User: The target is ThiS, a thiamine biosynthesis protein from Acidianus.
Target sequence: MKIKIFLLKENLVKEMEMPNNSKVKDLIKALGFTVQGTVVLRDGTPIVEEENLMPEDKITVILTATGG
Starting nanobody, numbered sequentially: DVQLVESGGGLVQPGGSLRLSCAASGRTSNIVLMGWFRQAPGKAREFVVAISRNGFTVDAVSLEGRFTISRDNAKNTVYLQINSLRPEDTAVYYCASLEWYWSGDWEDAEVNMYWGQGTLVTVSS

Co-folded model of the target and the binder:
């Protein structure tokens, strides 16, 4: 499935292909981030790490921790 | 396009408080998120806090909850309340808005980020 992601800190749009039945936590890990340090919004509404991604999702990713 | 005007910056003492304002005008109907970033001299711009059009708020963990965002929908304005100010909070604070426009085809969805000119906050004795 294809999704669009806006990385707020980087001011960057990415399109990504994710396996069917992928979850928000799988996306966070694929981007190289930690679940605990990341907030994910679907069209401005927060979604939790265990929620499924949907085809053609519009995602905003916000890094809340500057973890090294 | 969106125009953002910040106000409220200035010189404050350590331990003090300050309230910044950001008024949005122009094409504001597609804004999904408004928030604040800051940039100290010689450092990268960093995320501070944001509020979604649905009222959900997100803040940077390193700021320990000292930064609170609120919104007045009638005035199209967001506010940043900064408490317990420290010298390391000295920076130019930028208001930003995120517009996600969708015209019917997902492939054509556009993301636009608009920035204010910034307001300086200086924390010193």
């Amino acid at each position: 499935m294809k999704i669009k992601i806006f990385l707020l800190k980087e001011n960057l749009v990415k399109e990504m292909e994710m396996p069917n039945n992928s979850k928000v936590k799988d996306l966070i890990k694929a981007l190289g981030f930690t679940v605990q340090g990341t907030v994910v919004l679907r069209d401005g509404t927060p979604i939790v790490e265990e929620e499924n991604l949907m085809p053609e999702d519009k995602i905003t990713v916000i890094l809340t921790a500057t973890g090294g | 396009d969106v125009q953002l005007v910040e106000s409220g910056g200035g010189l404050v003492q350590p331990g003090g408080s300050l309230r910044l304002s950001c008024a949005a005008s122009g094409r504001t109907s597609n804004i999904v998120l408004m928030g604040w970033f800051r940039q100290a001299p010689g450092k990268a711009r960093e995320f501070v806090v944001a509020i979604s059009r649905n009222g959900f708020t997100v803040d940077a963990v390193s700021l320990e909850g000292r930064f609170t965002i609120s919104r007045d929908n009638a005035k199209n304005t967001v506010y940043l309340q900064i408490n317990s100010l420290r010298p390391e909070d000295t920076a130019v604070y930028y208001c930003a808005s995120l517009e996600w426009y969708w015209s019917g085809d997902w492939e054509d969805a556009e993301v636009n980020m608009y920035w204010g000119q910034g307001t300086l906050v200086t924390v010193s004795s």

Reply: Every structure and binding change here comes from computation, not from lab measurement.

User: Up, down or flat: how is S52->R with E107->L predicted to affect binding?

Reply: Down, sharply. The binder's S52, in CDR2, hydrogen-bonds to target G44's backbone, and E107, in CDR3, bonds through its backbone to target K4. The mutant has no reliable modelled pose. Arginine may crowd the G44 loop, but either swap could be responsible.

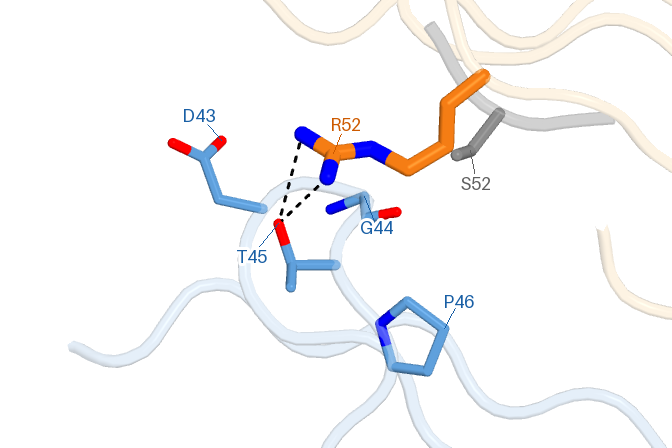
S52->R near target D43, G44, T45 and P46, with the old side chain gray, the new orange and the target blue. Only one of the repeated predictions is pictured each time, with dashes for its possible hydrogen bonds; some don't hold up in repeat predictions, and the text doesn't count them.

User: Is N54->E with E107->W worth synthesizing for tighter binding?

Reply: Probably not; predicted binding is unchanged. In CDR2, position 54 loses its hydrogen bond to target T45. W107 keeps the backbone bond to target K4 and adds contact with K2 and E15, so the effects may cancel or simply be small.

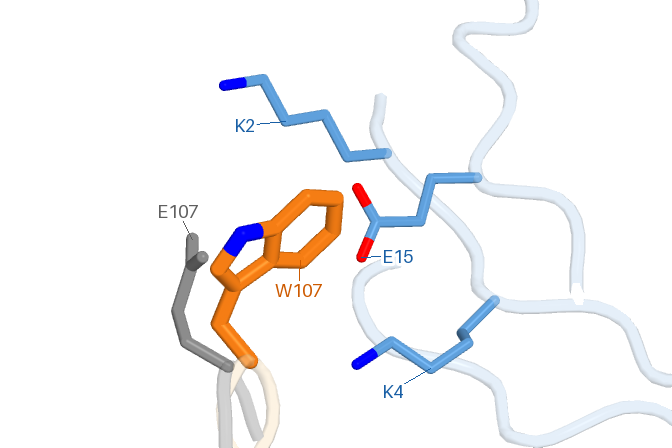
E107->W beside target K2, K4 and E15.

User: Does W102->D bring stronger binding than the running best?

Reply: Yes, stronger binding is predicted. This CDR3 tryptophan rests against target K58, whereas aspartate forms a salt bridge with it, probably a better match for lysine's charged tip. Binder V32 also gains contact with target D43. This mutant becomes the running best.

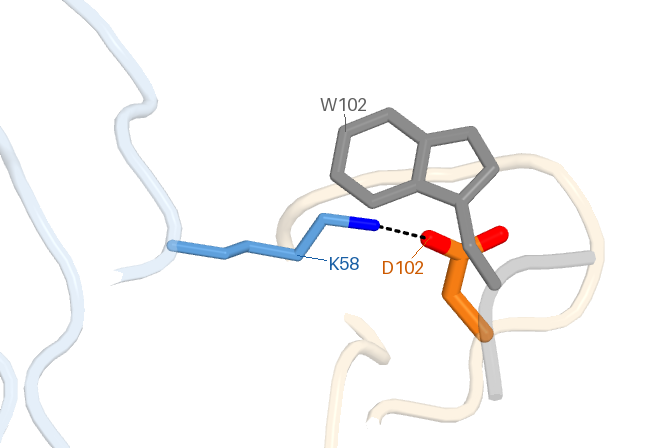
W102->D beside target K58.

User: Up, down or flat for D102->Q?

Reply: Flat, in the prediction. A hydrogen bond to target K58 replaces the salt bridge, suggesting that a polar partner suffices even without a charge. D102 stays.

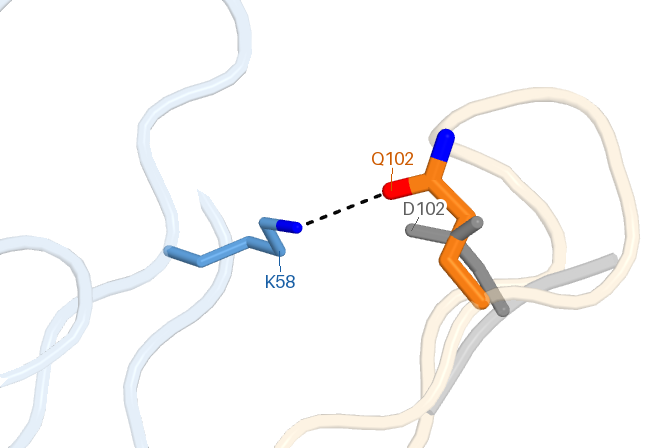
D102->Q beside target K58.

User: Is S52->H worth making?

Reply: No, it is predicted to bind far worse. Histidine touches target G44 but loses serine's hydrogen bond, and binder V32 and W100 lose contact with target D43 and I5, respectively. The ring may be too bulky here.

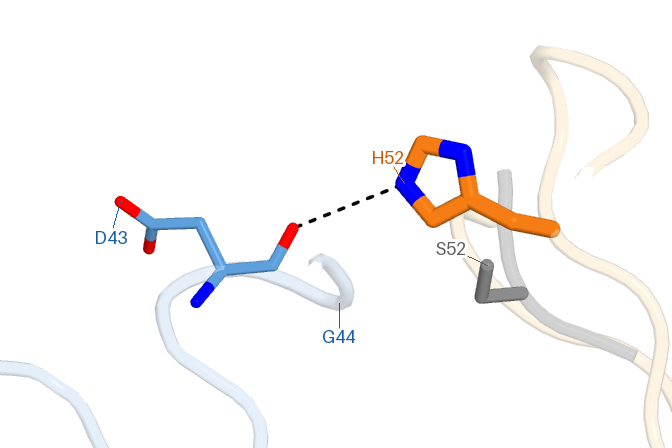
S52->H near target D43 and G44.

User: Does N54->L strengthen binding?

Reply: No; predicted binding matches the running best. Asparagine now only grazes target G44 and T45, and leucine just brushes T45, so this position seems to contribute little.

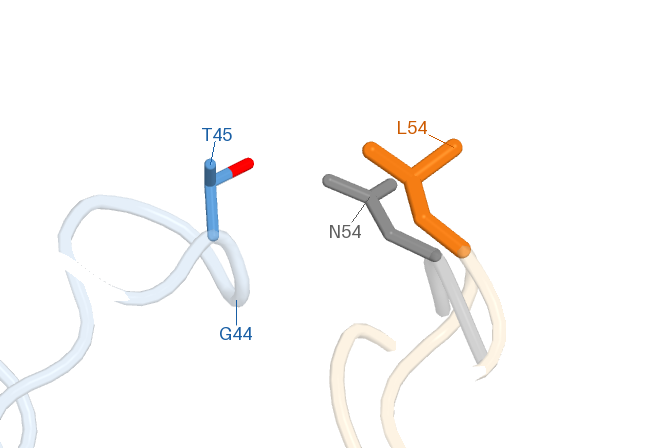
N54->L near target G44 and T45.

User: Which way does binding go with V32->N and W100->Y?

Reply: Steeply down, by prediction, with no dependable pose. V32, in CDR1, lies against target D43 and G44. W100, in CDR3, covers target K4, I5, F6 and K58 and hydrogen-bonds to T60. A smaller ring or a more polar residue 32 could weaken that packing; this mutant cannot separate the two.

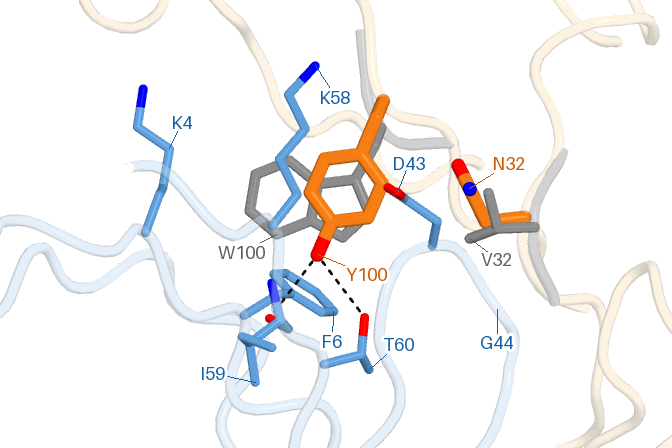
W100->Y and V32->N with target K4, F6, D43, G44, K58, I59 and T60.

User: Would L33->F be worth synthesizing?

Reply: No, its predicted binding is worse. This CDR1 leucine only skims target L41 and I62. Phenylalanine reaches target L8 and T60, but binder V58 loses target I62 and W100 loses I5. The larger ring may displace its neighbours.

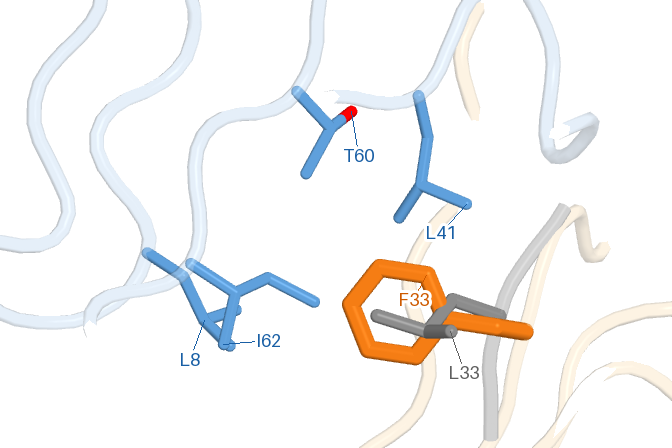
L33->F among target L8, L41, T60 and I62.

User: Do V32->L and V58->A together strengthen binding?

Reply: Yes, binding is predicted to tighten. L32 keeps valine's contacts with target D43 and G44. In CDR2, V58 sits against target V39 and I62, while alanine only brushes V39 and T64. Binder W100 gains target V13. These contacts don't clearly explain the gain or single out either swap; both join the running best.

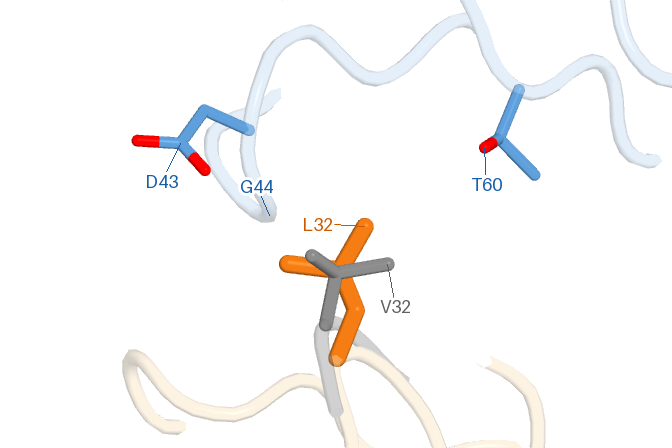
V32->L near target D43, G44 and T60.

User: Up, down or flat for S52->Y with E107->Q?

Reply: Down by a wide margin, with no trustworthy predicted pose. Glutamine would remove the like-charge pairing of binder E107 with target E15, but tyrosine replaces the small serine bonded to target G44. Given the histidine result, crowding at 52 is the likelier cause, though unproven.

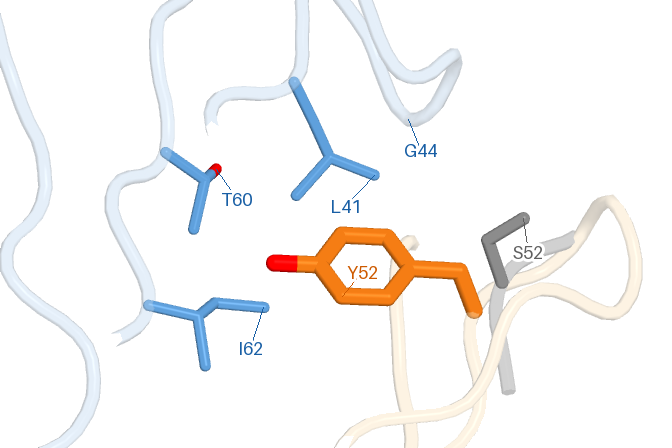
S52->Y near target L41, G44, T60 and I62.

User: Is D108->K worth making?

Reply: Probably not; modelled binding looks unchanged. Either residue at this CDR3 position only grazes target K4, which may be why reversing the charge matters little. Binder S52 loses its bond to target G44, and A109 its contact with K58, at no evident cost.

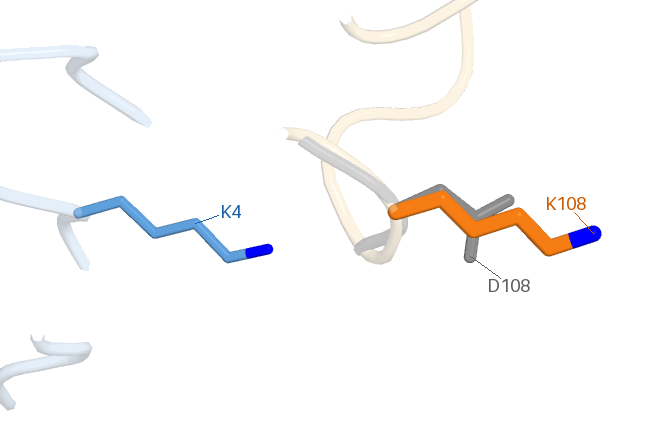
D108->K near target K4.

User: Does L33->T bind more strongly than the running best?

Reply: Yes, according to the prediction. Where leucine makes only glancing contact, threonine nestles against target L41 and hydrogen-bonds to G44's backbone. A short polar side chain apparently suits that exposed backbone. Binder S52 gives up its G44 bond and, with F56, meets target T45. Binder A58 replaces F56 against target V39, and F47 leaves target L8. T33 is carried forward.

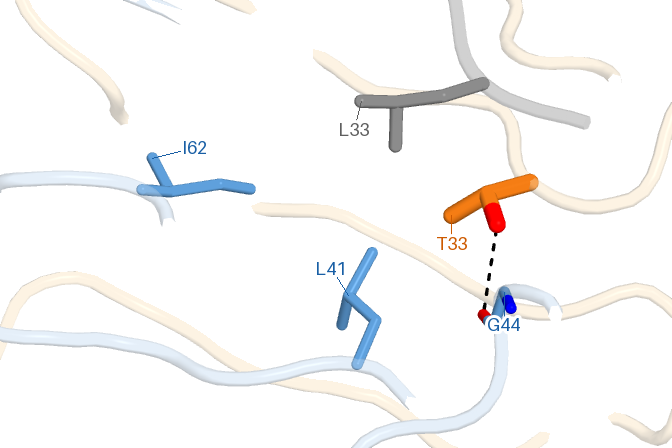
L33->T among target L41, G44 and I62.

User: Which way does S52->Q move binding?

Reply: Far down, in the prediction. Serine now sits against target T45, and glutamine leaves no credible pose. Even a flexible polar replacement fares badly, suggesting that size is the constraint.

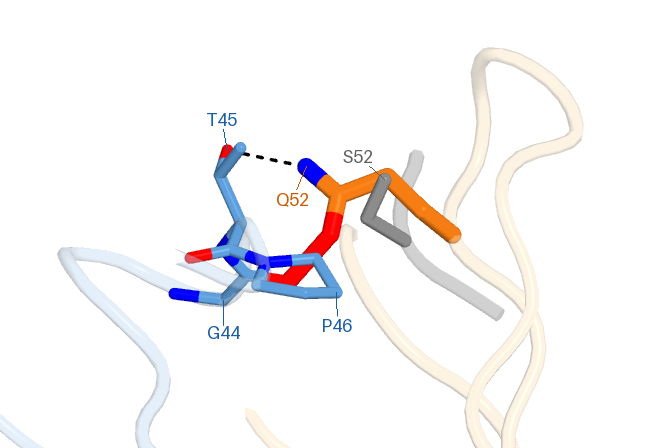
S52->Q near target G44, T45 and P46.

User: Is N30->D with E110->K worth synthesizing?

Reply: Probably not; expected binding is about the same. Position 30, in CDR1, makes no consistent contact either way, and position 110, in CDR3, loses only a faint touch on target V13. Both seem peripheral. Binder W100 gains a hydrogen bond to target T60, while A109 loses its backbone bond to K4.

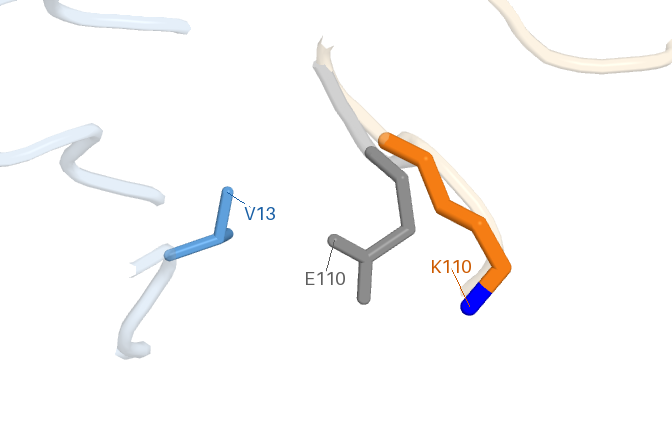
E110->K near target V13.

User: Does V111->P strengthen binding?

Reply: No; it is predicted to match the running best. Proline preserves this CDR3 valine's contacts with target F6 and V13, so either compact nonpolar residue seems adequate. Binder W106 gains a backbone bond to target K4, and W100 loses V13.

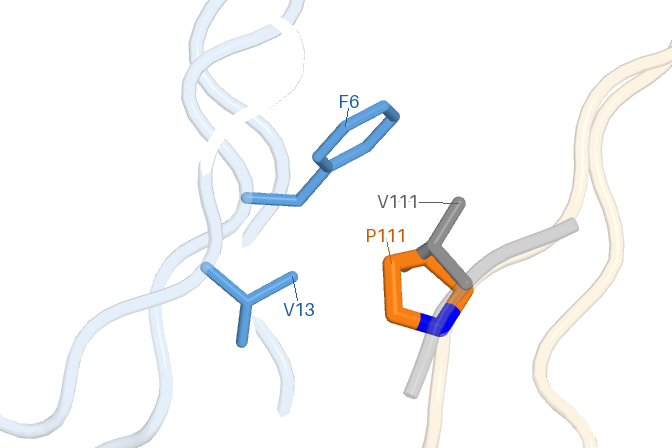
V111->P against target F6 and V13.

User: Up, down or flat for L98->I with W106->Q?

Reply: Down, and the predicted drop is large. In CDR3, L98 presses against target F6 and T60, whereas isoleucine only skims L8 and T60. W106 spans target K2, I3, K4, E15, E56 and K58 and bonds to E56's backbone; glutamine offers only a backbone bond to K4. Binder E107 and A109 lose their bonds to K4, and S62 its bond to target A65. Losing the broad ring plausibly dominates, but neither swap is tested alone.

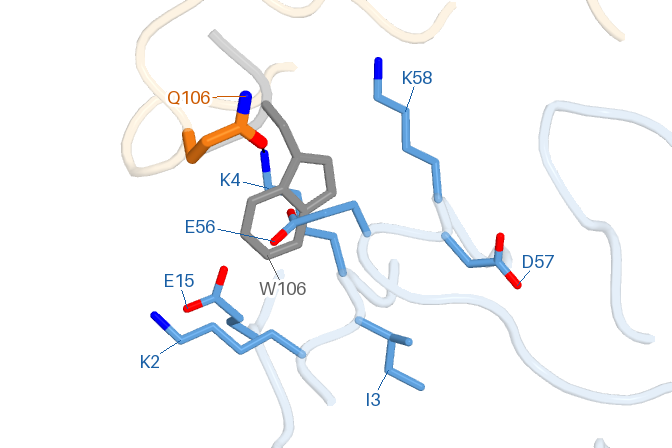
W106->Q with target K2, I3, K4, E15, E56, D57 and K58.

User: Which design is best overall?

Reply: The one combining W102->D, V32->L, V58->A and L33->T. Its modelled interface is confident, and its predicted binding is far better than the start's.
Final sequence: DVQLVESGGGLVQPGGSLRLSCAASGRTSNILTMGWFRQAPGKAREFVVAISRNGFTADAVSLEGRFTISRDNAKNTVYLQINSLRPEDTAVYYCASLEWYDSGDWEDAEVNMYWGQGTLVTVSS

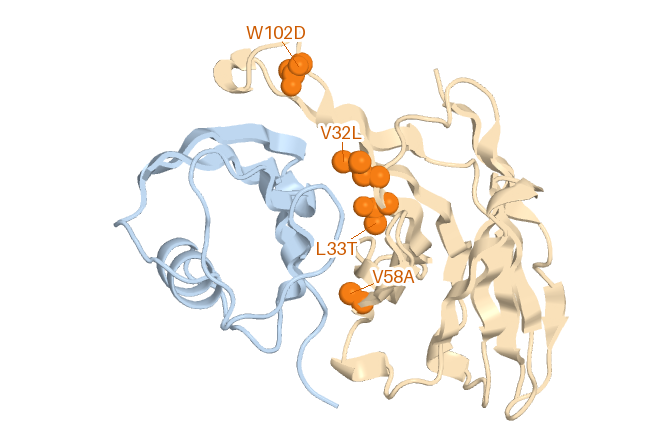
The final complex, with the target pale blue, the binder pale orange and the changed side chains as orange spheres.

User: What does this target want from a binder?

Reply: The predictions favor broad CDR3 packing over the target's strands: W100 and W106 around target K4 and K58, and nonpolar L98, V111 and M113 around F6. Binder 107 and 109 add backbone bonds to K4, and target K58 prefers aspartate or glutamine at binder 102 over tryptophan. Framework F37 and F47 cover target L8 and I62, respectively.

At the target's G44 loop, they favor small hydrogen-bonding residues, T33 and S52, with L32 alongside and A58 against target V39, though those last two are tested only together.

Avoid enlarging binder 52 or placing phenylalanine at 33. Be wary of replacing W100 or W106, although the evidence comes from paired swaps. The changes tried at binder 30, 54, 108 and 110 offer no predicted gain.